Researcher: The binder covers a surface of helices and loops on an EF-hand domain-containing protein, where hydrophobic side chains lie among charged ones.

The target is: MGNKIVTFTEEQLEDYEDCTFFTRKEILRVQKKFFSISNNTVPKSMIKNEASRIAIPLNVIEKLPELKENPFRTRICQVFSKDGSGDQTFEDFLDMLSIFSEQATRDMKVFYAFKIYDFDNDNHIGCEDICTALRLLTHNELSVEEMVQVYEKAMEEGDVDGDGKLSFIEFHHVILRSPEFFSTFHIRI

The starting two-helix minibinder, our first template, is: LSEKDKDVLALLQKVIDKVFGHADEAVERAKEEFDDEELVEELSEFIYSNARVALLLLFAFKKFIQ

Folding the sequences together gives this model.
Amino acid sequence: MGNKIVTFTEEQLEDYEDCTFFTRKEILRVQKKFFSISNNTVPKSMIKNEASRIAIPLNVIEKLPELKENPFRTRICQVFSKDGSGDQTFEDFLDMLSIFSEQATRDMKVFYAFKIYDFDNDNHIGCEDICTALRLLTHNELSVEEMVQVYEKAMEEGDVDGDGKLSFIEFHHVILRSPEFFSTFHIRI
Amino acid sequence: LSEKDKDVLALLQKVIDKVFGHADEAVERAKEEFDDEELVEELSEFIYSNARVALLLLFAFKKFIQ
Repeated sequence: MGNKIVTFTEEQLEDYEDCTFFTRKEILRVQKKFFSISNNTVPKSMIKNEASRIAIPLNVIEKLPELKENPFRTRICQVFSKDGSGDQTFEDFLDMLSIFSEQATRDMKVFYAFKIYDFDNDNHIGCEDICTALRLLTHNELSVEEMVQVYEKAMEEGDVDGDGKLSFIEFHHVILRSPEFFSTFHIRI
Repeated sequence: LSEKDKDVLALLQKVIDKVFGHADEAVERAKEEFDDEELVEELSEFIYSNARVALLLLFAFKKFIQ
């Protein structure tokens, strides 16, 4: 009783349960993680608007053990950042971990995977997106000429709807051919 | 298969080798940095999963070569 800190209001916990795949216990665990990585810049109690206003910088979030060796860590952080900067409020962080959780639906995981690979935000995966992915995956060890050759040959033989890009539906079909994706698109809390 | 097709397959194999080479190195860094065996295993699965998904996107185009 005497040393208890109220982290969230009942209404906040109810809203977070409704909008995420987490239980109240998991939501509190995520807040504890968010507080611990903040280096004391985030309050323990978030009963006002702190959960939607106070953000941890991108350079802290992307260095989490779960993300730091992921070549797409910056893009992942940006996709789940409401302002696109990669800085994350508690609500952004909660949404990210919720989608990466075991409870998230396959459709939600595929939707966010598509957003991650859609680096130019045009709702298609095209040449620039593939080249960006290749640069990240190979640590820029492919020449521009090699990247262009890979893309041109892939498009010549892939026959993607004539516009040279993959739609979400086409992307979804690719992911369905690798069902192990859903079990490995996962961050445990 | 034409000479052009053989050149493309060699390039794709080079890409695969570089991707998994960097994934291997990332896993080795995680093993050196963290004592937690469960965390390292989870990081390894995550790293290889990202590499595999990106290559599957690349290979969505490649399947028409075969």

Modeller: Every structure and binding effect here is a computational prediction, with no experimental measurement behind it.

Researcher: Binder R29 forms a salt bridge with target E69, L57 touches target Y117 and F171, and F61 touches target A154. How would R29K/L57K/F61L affect binding?

Modeller: Negatively, by prediction. The mutant cannot be placed reliably. Burying lysine among aromatic rings may be the cost, but the three mutations cannot be separated.

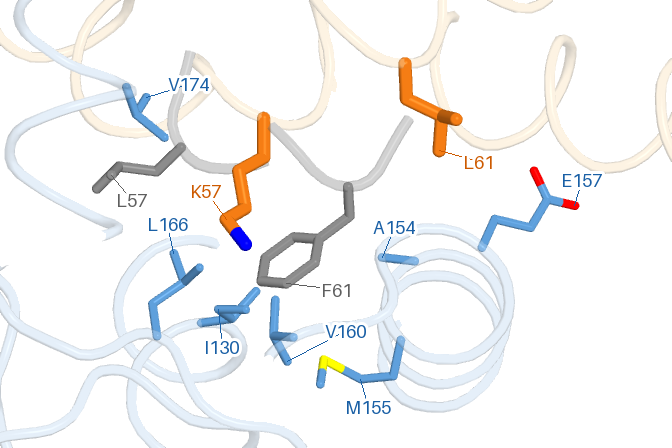
L57K/F61L, laid onto the template's pose, with old side chains gray, new ones orange and target residues, including A154 and V174, blue. Here and below, any dashes link polar atoms that lie close in one sampled model; the text follows the consensus of the predictions, so the two can differ.

Researcher: Binder E33 pairs with target K68, N50 grazes target N70, F72 and Y117, and L58 meets target I130. True or false: E33D/N50H/L58M would outperform the template.

Modeller: False, a tie is predicted, so the template stays. D33 keeps the bridge but nears the like charge of target E69. H50 hydrogen-bonds to target N70 and Y117, and M58 meets target L134. Gains and costs may cancel.

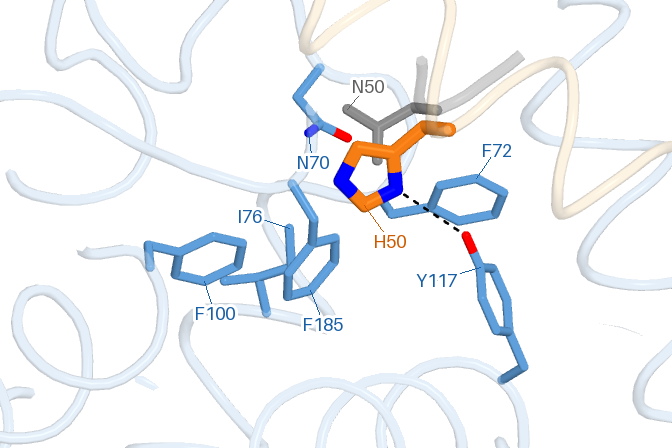
N50H beside target N70, F72, Y117 and F185.

Researcher: Binder H22 rests on target T138 and H139, hydrogen-bonding to H139 and E141. With H22Y, would the complex be more or less stable?

Modeller: More stable, as modelled, and this becomes the template. Y22 keeps the packing and the bond to target E141, and its larger ring may cover this loop better. Elsewhere, binder L12 gains target V150, while binder E38 loses its bridge to target R188.

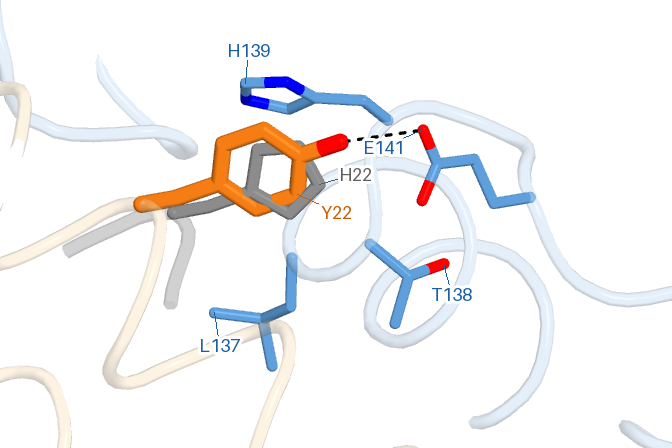
H22Y beside target T138, H139 and E141.

Researcher: Binder V15, in helix 1, touches target L142. What impact would V15D have?

Modeller: A strongly negative one is predicted, and no dependable pose emerges. A carboxylate probably pays heavily for leaving water to face a leucine.

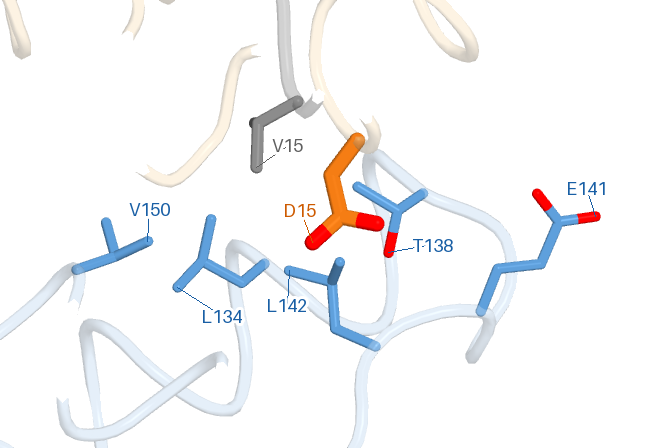
V15D, laid onto the template's pose, near target T138 and L142.

Researcher: Binder F61 has no consistent partner in this template. True or false: F61Q would bind better.

Modeller: False, it is expected to underperform, although Q61 hydrogen-bonds to the backbone of target I125 and G164. The contacts don't explain the loss.

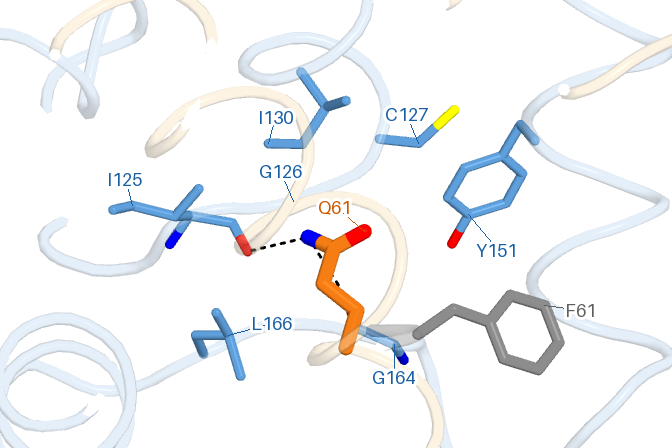
F61Q, with the old binder laid onto the new pose, near target I125 and G164.

Researcher: Binder R29, in helix 1, still pairs with target E69. Would R29Y make the complex more or less stable?

Modeller: Far less stable in the prediction, with the binder's placement uncertain. Tyrosine cannot form that salt bridge, which suggests the positive charge matters in this template.

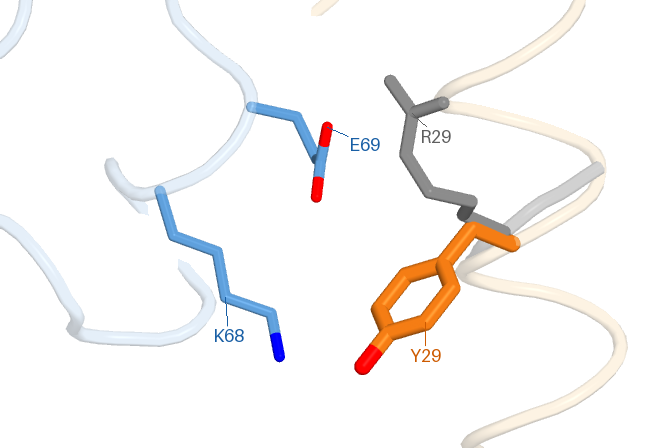
R29Y near target K68 and E69.

Researcher: Binder V8 touches target K153, L56 touches target S178, and K62 bonds to the backbone of target R177 despite their like charges. How would V8M/L56M/K62G affect binding?

Modeller: Negligibly, by prediction, so none is kept. The binder shifts: M8 retains target K153, M56 adds target V174 and R177, and G62 lets go. New packing may merely offset lost contacts.

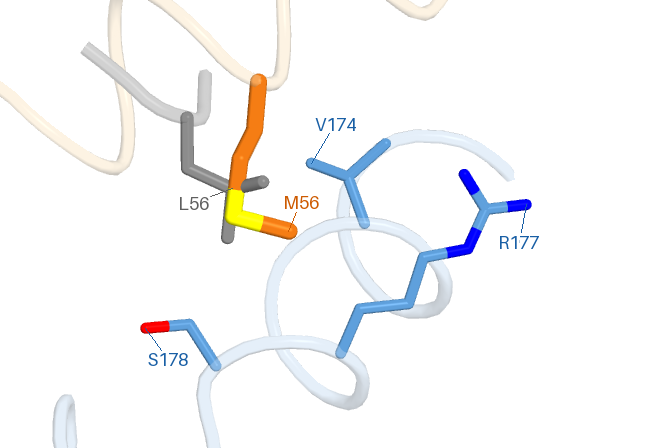
L56M beside target V174, R177 and S178.

Researcher: Binder I47, in helix 2, lies against target E69. True or false: I47K would beat the template.

Modeller: False, weaker binding is predicted. K47 finds no lasting partner despite the nearby glutamate, and binder L57 loses target F171. Nonpolar packing seems more useful here than an opposite charge.

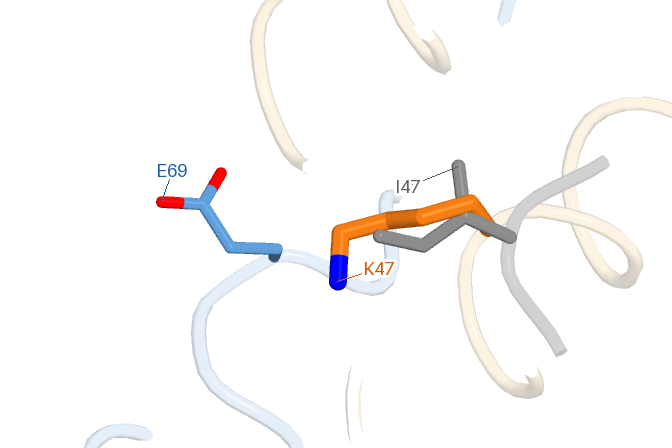
I47K near target E69.

Researcher: Binder L58 touches target I130 and L134. Would L58I leave the complex more or less stable?

Modeller: About equally stable, as computed, so leucine stays. I58 keeps both partners and adds target A133. This hydrophobic patch apparently accepts either shape.

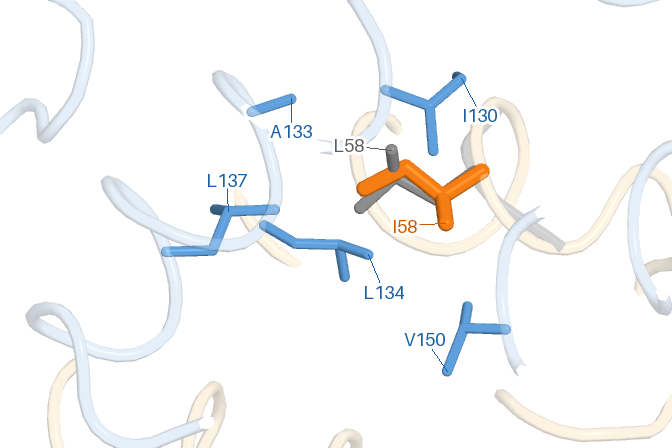
L58I beside target I130, A133 and L134.

Researcher: Binder L11, in helix 1, sits against target E146, Q149 and V150. How would you describe the impact of L11I?

Modeller: Strongly positive, by prediction, making this the template. I11 keeps those partners and adds target L142. The pose moves, bringing binder V8 to target Q149 and binder V15 to target L137 and T138, though some contacts elsewhere go. Branching nearer the backbone may seat the helix more snugly.

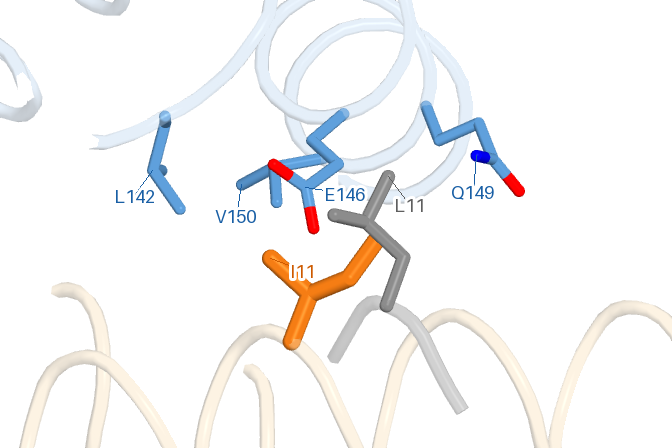
L11I among target L142, E146, Q149 and V150.

Researcher: Binder D5 forms a salt bridge with target K153. True or false: D5N would outperform the template.

Modeller: False, they are expected to tie, and D5 stays. N5 hydrogen-bonds to the same lysine, so a neutral polar partner seems sufficient.

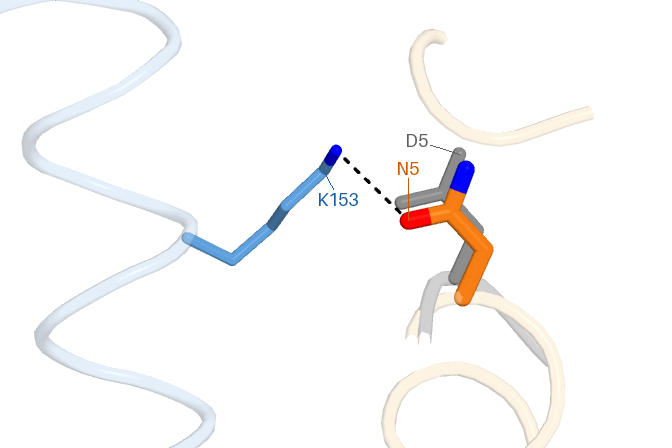
D5N beside target K153.

Researcher: Binder A54 nestles against target P71 and F72, its backbone bonding to target Y117. With A54I, is the complex more or less stable?

Modeller: Much less stable, as modelled. I54 touches target F72, Y117, A133 and L137, but the binder is displaced, and its Y22 and N50 lose hydrogen bonds to the target backbone. The space probably cannot take the extra bulk.

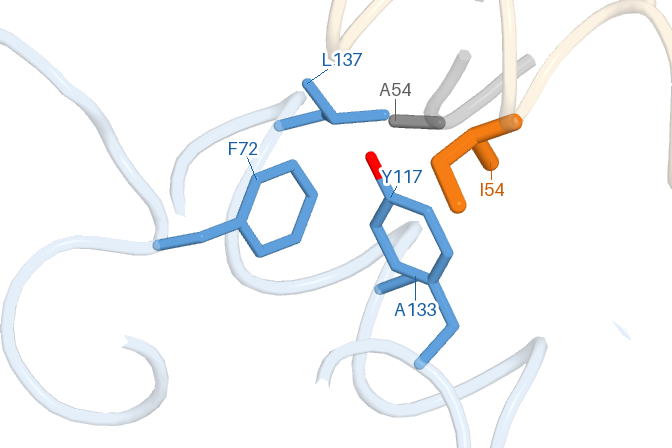
A54I, with the old binder laid onto the new pose, near target F72, Y117, A133 and L137.

Researcher: Binder N50 now touches target N70 and bonds to the backbone of target E66. What would N50H alone do to binding?

Modeller: The predicted effect is strongly negative. H50 keeps the packing but loses the bond, and the pose changes. Asparagine's compact amide may fit this loop better. The earlier tie involved another template and two accompanying mutations, so it doesn't show that histidine is harmless.

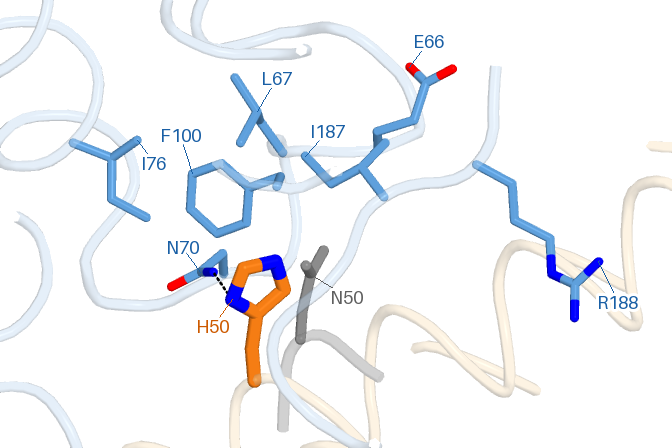
N50H near target E66, L67 and N70.

Researcher: Binder Y22 lies on target T138 and H139, bonding to the former's backbone. True or false: Y22R would do better.

Modeller: False, the prediction is a tie, so tyrosine remains. R22 bonds to target H139 and the backbone of L137 and T138, and pairs with target E141. Both residues reach farther than histidine, which may suit this loop.

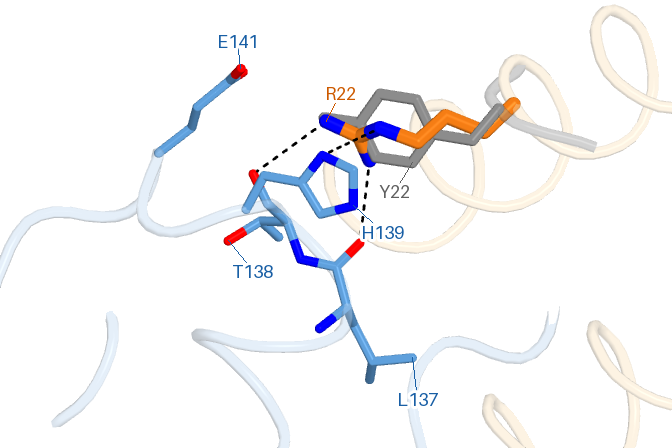
Y22R beside target L137, T138, H139 and E141.

Researcher: Binder K4 currently lacks a regular partner, L56 touches target I175 and F181, and F64 touches target E157, V174 and R177. Would K4R/L56S/F64A make the complex more or less stable?

Modeller: Far more stable, by prediction, and all three are kept. R4 forms a salt bridge with target E152, S56 meets target F181, T184 and F185, and A64 only brushes its old partners. Binder N50 gains a bond to the backbone of target P65. Smaller side chains may let helix 2 settle while arginine secures helix 1, but no single mutation can take the credit.

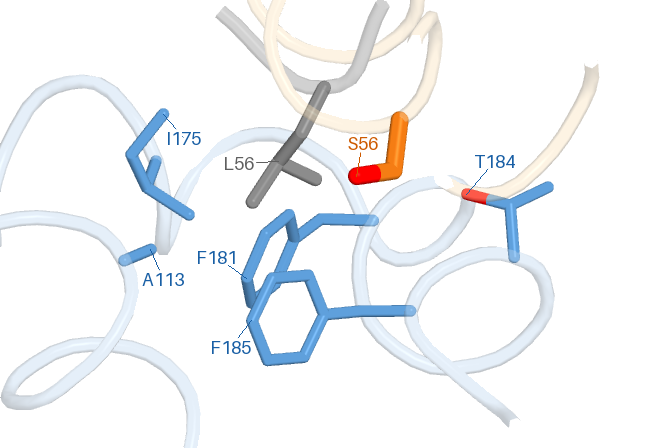
L56S near target I175, F181, T184 and F185.

Researcher: Which design is best overall?

Modeller: The one carrying K4R/L11I/H22Y/L56S/F64A, predicted to bind far better than the start, with a confidently modelled interface. Its sequence is: LSERDKDVLAILQKVIDKVFGYADEAVERAKEEFDDEELVEELSEFIYSNARVALSLLFAFKKAIQ

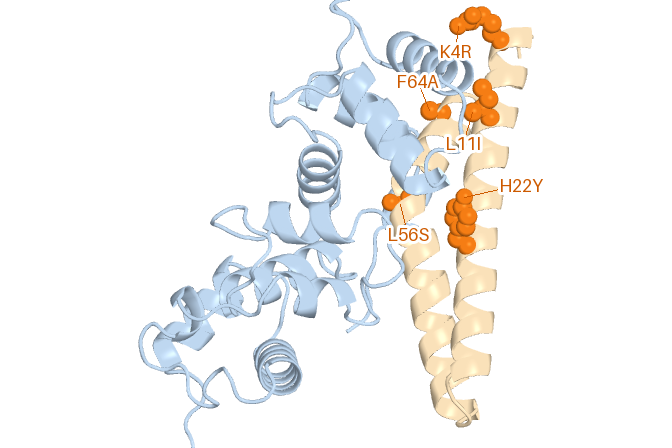
The final complex, with the target pale blue, the binder pale orange and side chains that differ from the start as orange spheres.

Researcher: What does this target want from a binder?

Modeller: On helix 1, the predictions favor branched hydrophobic I11 and V15 around target L142, and tyrosine or arginine at 22 against the loop bearing target H139. Binder R4, D5, K14 and K18 add salt bridges, though asparagine also serves at 5.

On helix 2, they favor nonpolar I47, asparagine at 50 for bonding to the target's P65 to N70 backbone, and a small alanine at 54. Binder L57 and F61 supply hydrophobic packing, and small residues at 56 and 64 are favored together with R4.

They argue against charge at binder positions 15 and 47, and possibly 57, as well as tyrosine at 29, glutamine at 61, bulk at 54 and histidine introduced alone at 50. Extra contacts at one position count for little if the whole binder sits less well.